# Nanobody replacements against TrpR like protein YerC/YecD

The target was TrpR like protein, YerC/YecD, from Alphaproteobacteria.

Target sequence: MGYEYATNRIRNLCDTLSCIDDAEEVNSFLIDLCTPAELRALSERWQMARLLDSGGLSYRGIRAVTGVSTTTIGRVARFLKDESYQGYRRVLDHLKTHTTGH

Starting nanobody (VHH), numbered sequentially along the chain: QVQLQESGGGLVQAGGSLRLSCAASGTFYEIIIAGWYRQAPGKERELVAGIDESDRPTYADSVKGRFTISRDNAKNTVYLQMNSLKPEDTAVYYCAVHAEVPSPNGIIRLYWGQGTQVTVSS

The predicted pose of the binder on its target:
Amino acid sequence: MGYEYATNRIRNLCDTLSCIDDAEEVNSFLIDLCTPAELRALSERWQMARLLDSGGLSYRGIRAVTGVSTTTIGRVARFLKDESYQGYRRVLDHLKTHTTGH
Amino acid sequence: QVQLQESGGGLVQAGGSLRLSCAASGTFYEIIIAGWYRQAPGKERELVAGIDESDRPTYADSVKGRFTISRDNAKNTVYLQMNSLKPEDTAVYYCAVHAEVPSPNGIIRLYWGQGTQVTVSS
């Protein structure tokens, strides 16, 4: 099983998620899809991205307050700034341009 | 919009105690992390104590064992109990919160208080 096979499975999952526009349905799907530990890890990474985006704290400061490892904070920060897919940045920017009071 | 109201600062003799309070009001879903920071004249602002949404505290080395951070989620208030105060603790103390706001939905924003002076005399 090569890298291309895993990519096809990932594409199908992404296509499925993109069809769900109800947060409660997404939550139910993620609960079934993930172990509790996996879901916690995903939610923690996303919250870390949001905290880093909010500003005002160094990575050391965020580590001190949150207790998240320097390795994890560094990875989220690197993906937020430097990695080619820019998934965190794209979602954050989307949220900032789509106000709930439209 | 989140507003922070700080109280509890003042003048105290070395070895004394003060309790700072920071009440958050306005439109937000949740305070994700909150902290107390301090800035002495000519120095950079530094984190003194922080607390996350699970009430896990953390402290700067210089205040460990003397200061205690806590929060009351029902009142959206963060506290800093400062015991065994030293002249070196003299600074303006600032409350800050990272809060999840409803507009834009899903975004965490940083809010600062105005600061309260703590002066510890020898």
């Amino acid at each position: 099983m090569g890298y291309e096979y895993a990519t096809n499975r990932i594409r199908n999952l992404c296509d499925t998620l993109s069809c769900i526009d109800d947060a409660e349905e997404v939550n139910s799907f993620l609960i079934d899809l993930c172990t509790p530990a996996e879901l916690r890890a995903l939610s923690e990474r996303w919250q870390m991205a949001r905290l880093l985006d909010s500003g005002g704290l160094s990575y050391r400061g965020i580590r001190a307050v949150t207790g998240v490892s320097t390795t994890t904070i560094g990875r989220v920060a690197r993906f937020l700034k430097d990695e080619s897919y820019q998934g965190y940045r794209r979602v954050l920017d989307h949220l900032k341009t789509h106000t709930t009071g439209h | 919009q989140v507003q922070l109201q700080e109280s509890g600062g003042g003048l105290v003799q070395a070895g004394g105690s003060l309790r700072l309070s920071c009440a958050a009001s306005g439109t937000f879903y949740e305070i994700i992390i909150a902290g107390w920071y301090r800035q002495a004249p000519g120095k950079e602002r530094e984190l003194v104590a922080g607390i996350d949404e699970s009430d896990r505290p953390t402290y700067a080395d210089s205040v460990k064992g003397r200061f205690t951070i806590s929060r009351d989620n029902a009142k959206n208030t963060v506290y800093l109990q400062m015991n065994s105060l030293k002249p070196e603790d003299t600074a303006v103390y600032y409350c800050a919160v990272h809060a999840e706001v409803p507009s834009p939905n899903g975004i965490i924003r940083l809010y600062w208080g105005q600061g309260t002076q703590v002066t510890v005399s020898s």

Every structure and binding effect described here was computed, not measured.

## S103T/I107K

With S103T/I107K, the nanobody was predicted to grip the target worse than the starting design, which remained the incumbent. In CDR3, Ser103 had only grazed target Thr99, while Ile107 lay against target Leu95 and Lys96. The mutant could not be placed reliably on the target. A lysine beside Lys96 may have traded hydrophobic contact for repulsion, but neither replacement was tested alone.

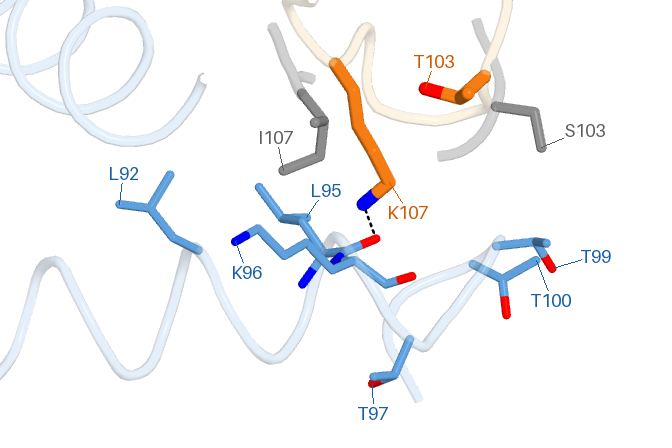
S103T/I107K near target Leu95, Lys96 and Thr99, with old side chains gray, new ones orange and target residues blue. Here and below, any dashes link polar atoms that lie close in one sampled model; the text counts only contacts that most of the models share.

## D52S/S103D

D52S/S103D probably left the nanobody binding more tightly, and this mutant became the incumbent. In CDR2, Asp52 had merely brushed target Val65 and Thr66, whereas Ser52 settled against Val65, perhaps because a small, neutral residue suits that nonpolar neighbor. Asp103 skimmed target Thr99 through His102. The binder's Arg56 exchanged a hydrogen bond to the target's Thr66 backbone for one to Ala64, and framework Leu47 lost contact with target Val65. Either replacement could have supplied the gain.

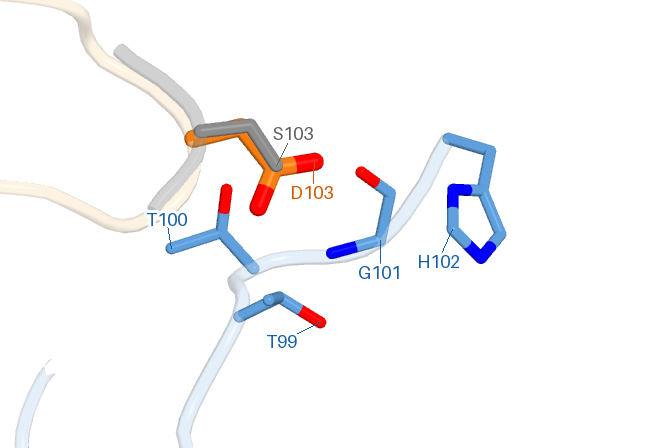
S103D beside target Thr99, Thr100, Gly101 and His102.

## T58A

When T58A was introduced into the incumbent, predicted binding improved, and the replacement was kept. In CDR2, Ala58 rested on target Ala64 and Val65 just as Thr58 had, and the binder's Arg56 gained contact with Val65. A methyl group seemed sufficient here, and trimming the threonine may have let the loop sit closer.

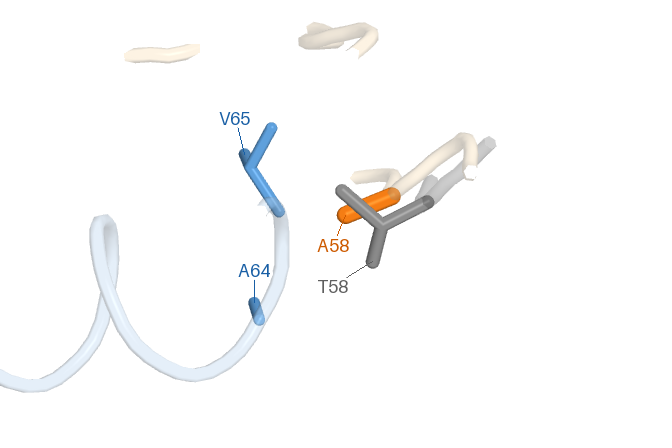
T58A with target Ala64 and Val65.

## R56Y/D103L

With R56Y/D103L, the modelled grip on the target was worse, so the incumbent stood. In CDR2, Arg56 had lain along target Val65, Thr66 and Gly67 while hydrogen bonding to the Ala64 backbone. Tyr56 kept only the Val65 contact. Leu103, like the aspartate before it, hardly engaged the target's tail. Losing arginine's flexible reach to the backbone was the likelier cause, though it was not isolated.

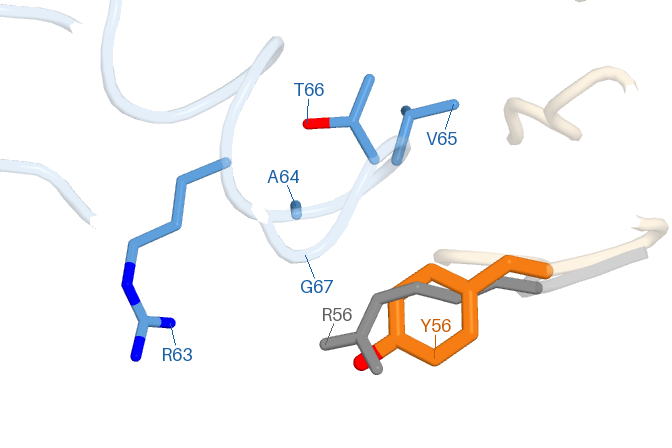
R56Y against the target stretch from Arg63 to Gly67.

## R56G/L110I

R56G/L110I was expected to leave the nanobody binding less tightly and was dropped. Gly56 retained only a faint touch on target Val65. In CDR3, Ile110 met target Gly56 more firmly than Leu110 had. Elsewhere, the binder's Tyr37 and Asp55 reached target Leu57 and Thr66, respectively, and Ser52 hydrogen bonded to the target's Val65 backbone. These additions apparently did not make up for the missing arginine.

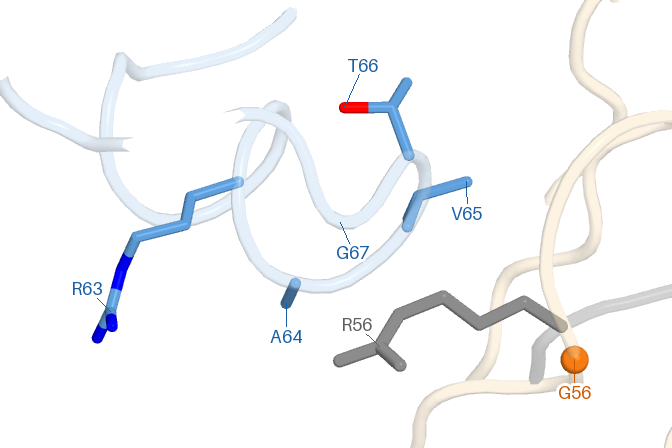
R56G alongside target Arg63 through Gly67.

## N105G/L110K

When N105G/L110K was introduced, computed binding weakened, and the incumbent was retained. In CDR3, position 105 stayed at the fringe of target Leu95. Lys110 hydrogen bonded to the backbone of target Gly56, which Leu110 had only grazed, and Ser52 bonded to the target's Val65 backbone. However, the binder's His98 lost contact with target Leu51. That loss, or a looser loop with glycine, may have outweighed the new bonds.

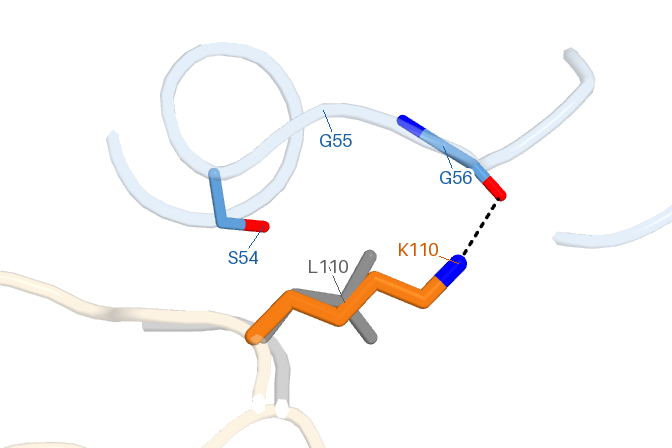
L110K near target Ser54, Gly55 and Gly56.

## A58L/R109S

With A58L/R109S, the nanobody was predicted to hold the target less well, and the mutant was set aside. Leu58 kept alanine's contacts with target Ala64 and Val65 and extended to Gly61. In CDR3, position 109 remained marginal to target Ser54. The binder's Leu47 also met target Leu57, and Ser52 bonded to the target's Val65 backbone. These added contacts did not explain the decline, although a preference for a small residue at 58 would fit T58A too.

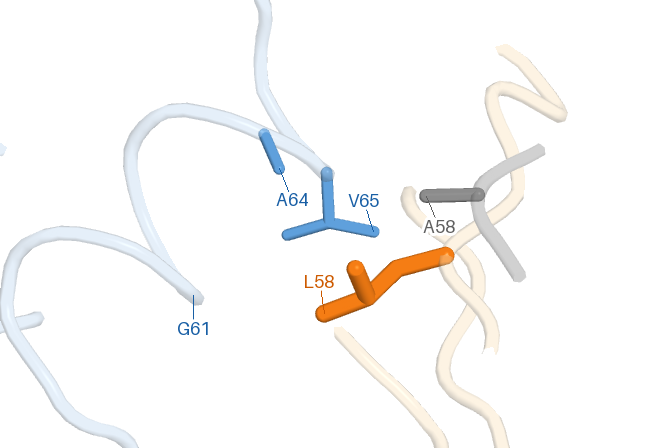
A58L with target Gly61, Ala64 and Val65.

## I108F

I108F probably left the nanobody binding less tightly and was not kept. In CDR3, Ile108 had nestled against Arg50, Leu51 and Ser54 on a target helix. Phe108 held the first two but exchanged Ser54 for Gln47, while the binder's Asp103 drew closer to target Thr99. Since hydrophobicity was preserved, the ring's size and shape were the likely problem.

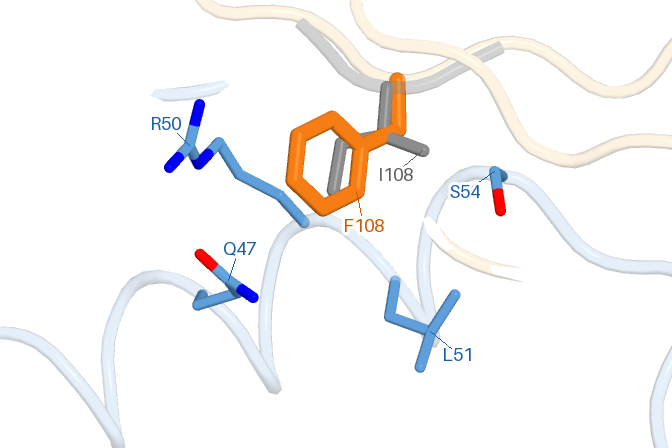
I108F against target Gln47, Arg50, Leu51 and Ser54.

## I108R

When I108R was introduced into the incumbent, predicted binding weakened sharply, and the replacement was rejected. No dependable bound arrangement emerged. Arginine would have put a long, positively charged side chain beside target Arg50 and over nonpolar Leu51, plausibly spoiling both the charge balance and isoleucine's compact fit.

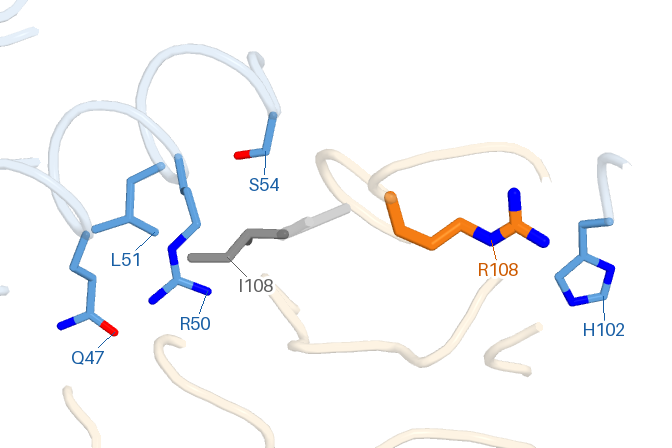
I108R, laid onto the earlier design's pose, near target Gln47, Arg50, Leu51 and Ser54.

## E53D/G106L

With E53D/G106L, the predicted grip was about the same, and the incumbent stayed. In CDR2, Glu53 had only brushed target Gln47, and the shorter Asp53 made no lasting contact. In CDR3, Leu106 preserved glycine's backbone hydrogen bond to target Arg50 and added contact with Leu95. Both replacements may have mattered little, or their effects may have cancelled.

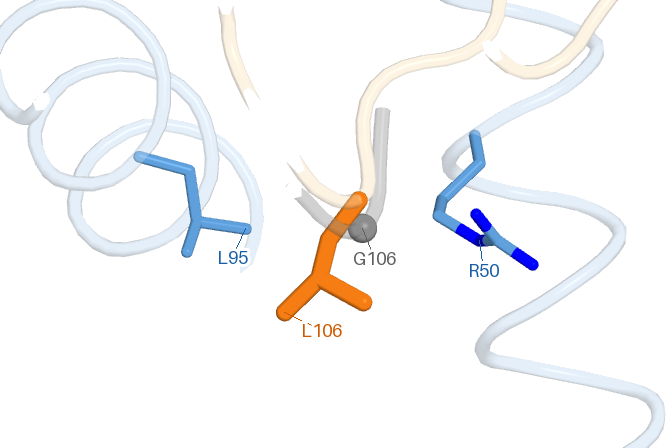
G106L with target Arg50 and Leu95.

## I32L/E53R

I32L/E53R was expected to leave the nanobody binding less tightly and was discarded. In CDR1, Ile32 had leaned on target Leu51, but Leu32 lost that contact and only grazed Gln47. Arg53 was as peripheral to target Gln47 as Glu53 had been. The altered branching at 32 offered the more visible explanation, although the charge reversal could also have contributed.

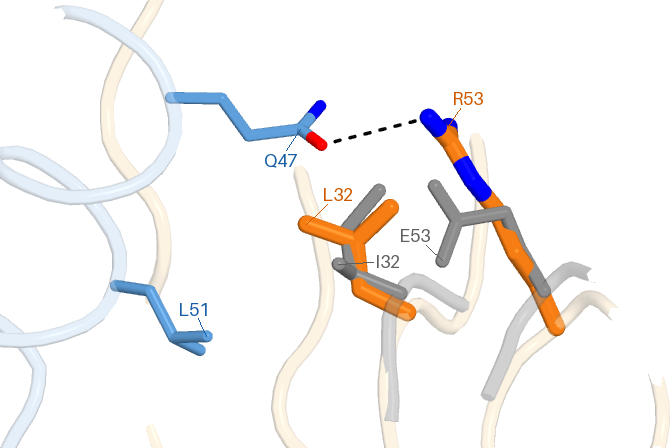
I32L/E53R near target Gln47 and Leu51.

## I33L/I108T

When I33L/I108T was introduced, computed binding weakened greatly, and the incumbent remained. In CDR1, Ile33 had bridged target Leu51, Leu57, Val65 and Thr66, while Ile108 covered Leu51 and its helical neighbors. The mutant had no trustworthy placement. Reshaping one isoleucine and making the other smaller and more polar may have undone the hydrophobic center of the interface, though their shares could not be separated.

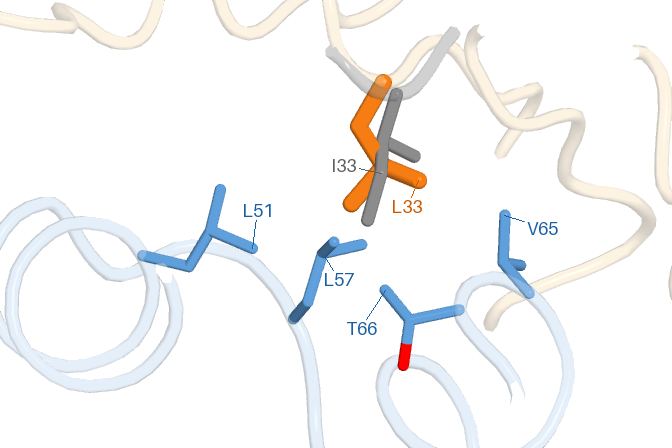
I33L among target Leu51, Leu57, Val65 and Thr66.

## I107E/R109K

With I107E/R109K, the nanobody was predicted to grip worse, and neither replacement was carried forward. Glu107 stayed against target Lys96 but formed no salt bridge and gave up isoleucine's contact with Leu95. Lys109, like Arg109, only skimmed target Ser54. The binder's Ile108 lost Ser54, while Tyr37 gained target Leu57. Together with the I107K mutant, this suggested that hydrophobic contact at 107 mattered more than either charge.

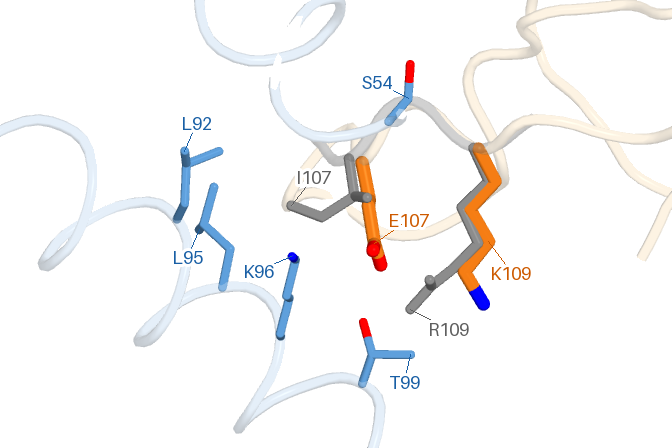
I107E/R109K with target Ser54, Leu92, Leu95, Lys96 and Thr99.

## I108R/Y111R

I108R/Y111R probably left the nanobody binding far less tightly, so the incumbent stood. Tyr111 in CDR3 had made no persistent target contact, whereas Ile108 had sat on target Arg50, Leu51 and Ser54. The mutant's position on the target was again uncertain. I108R alone had behaved similarly, so little could be learned about Y111R.

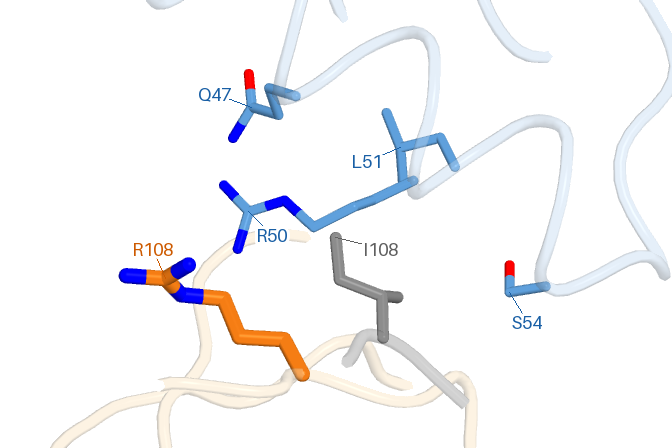
I108R beside target Gln47, Arg50, Leu51 and Ser54.

## V101D/P104T

When V101D/P104T was introduced, predicted binding improved, and this mutant became the incumbent. In CDR3, neither Val101 nor Asp101 made steady target contact, and Thr104 lay against target Lys96 as Pro104 had. The new feature was a hydrogen bond between the backbones of the binder's Asp103 and target Thr100. Removing proline may have freed the loop to make it, but an indirect effect of Asp101 was also possible.

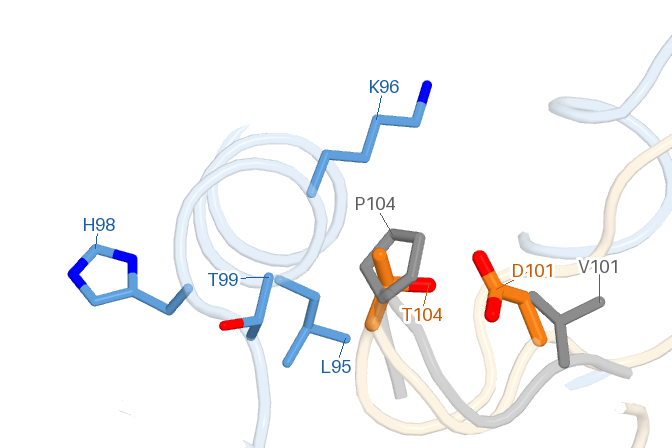
V101D/P104T near target Leu95, Lys96, His98 and Thr99.

## S52A/N105K

With S52A/N105K, the modelled grip was worse, and the incumbent was kept. In this incumbent, Asn105 rested on target Leu95 and hydrogen bonded to the backbone of target His98. Lys105 lost the bond and only brushed Leu95. Ala52 still met target Val65, but the binder's Ile33 lost target Thr66, and Arg56 lost both Val65 and Thr66. Each replacement may therefore have loosened its own side of the interface.

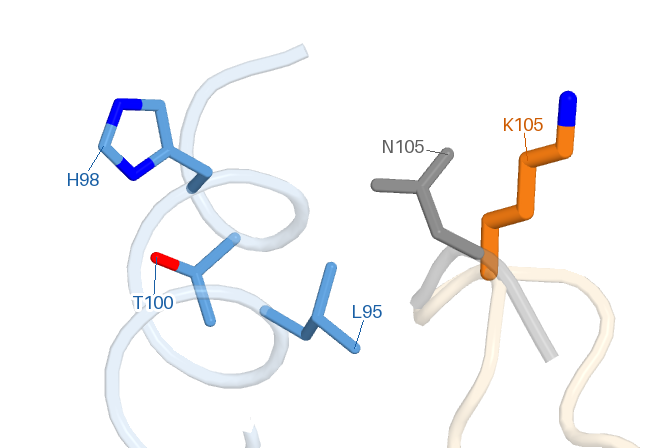
N105K with target Leu95, His98 and Thr100.

## Overall best design and target preferences

The best design carried D52S/T58A/V101D/S103D/P104T. It was predicted to bind far better than the starting nanobody, with a confidently modelled interface.

Final sequence: QVQLQESGGGLVQAGGSLRLSCAASGTFYEIIIAGWYRQAPGKERELVAGISESDRPAYADSVKGRFTISRDNAKNTVYLQMNSLKPEDTAVYYCAVHAEDPDTNGIIRLYWGQGTQVTVSS

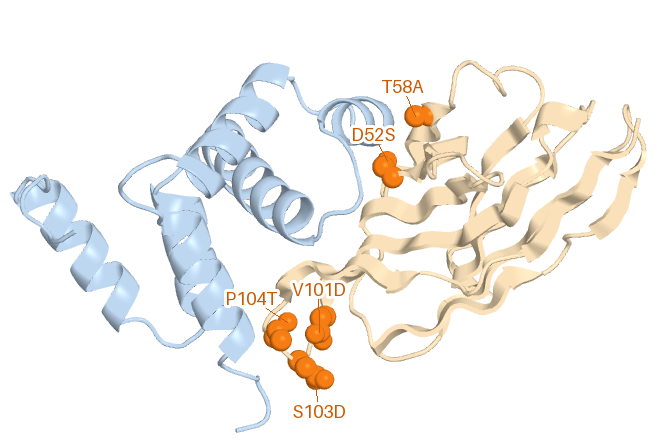
The whole final complex, with the target pale blue, the binder pale orange and side chains that differ from the start as orange spheres.

The predictions favored a compact hydrophobic center around target Leu51 and Leu57, formed by the binder's Ile32, Ile33, His98 and Ile108, with framework Tyr37 and Leu47 alongside. The evidence for isoleucine was clearest at 108, where phenylalanine alone and especially arginine alone lowered predicted binding. At the polar rim, the binder's Glu100 formed a salt bridge with target Arg50 and the binder's His98 hydrogen bonded to target Ser54, though neither binder residue was varied. The backbone at binder position 106 also bonded to target Arg50, with either glycine or leucine.

Against target Ala64 through Gly67, the models favored small binder residues, Ser52 and Ala58, and the long, hydrogen-bonding Arg56. Near the target's C-terminus, they favored hydrophobic Ile107 against Leu92, Leu95 and Lys96, and a CDR3 shaped so that Asn105 and the Asp103 backbone could bond to the target's main chain.

On these predictions, the things to avoid were charge or an aromatic ring at binder position 108 and, less certainly because they were tested only in pairs, charge at 107, bulk at 58, leucine at 32 or 33, and loss of Arg56 or Asn105.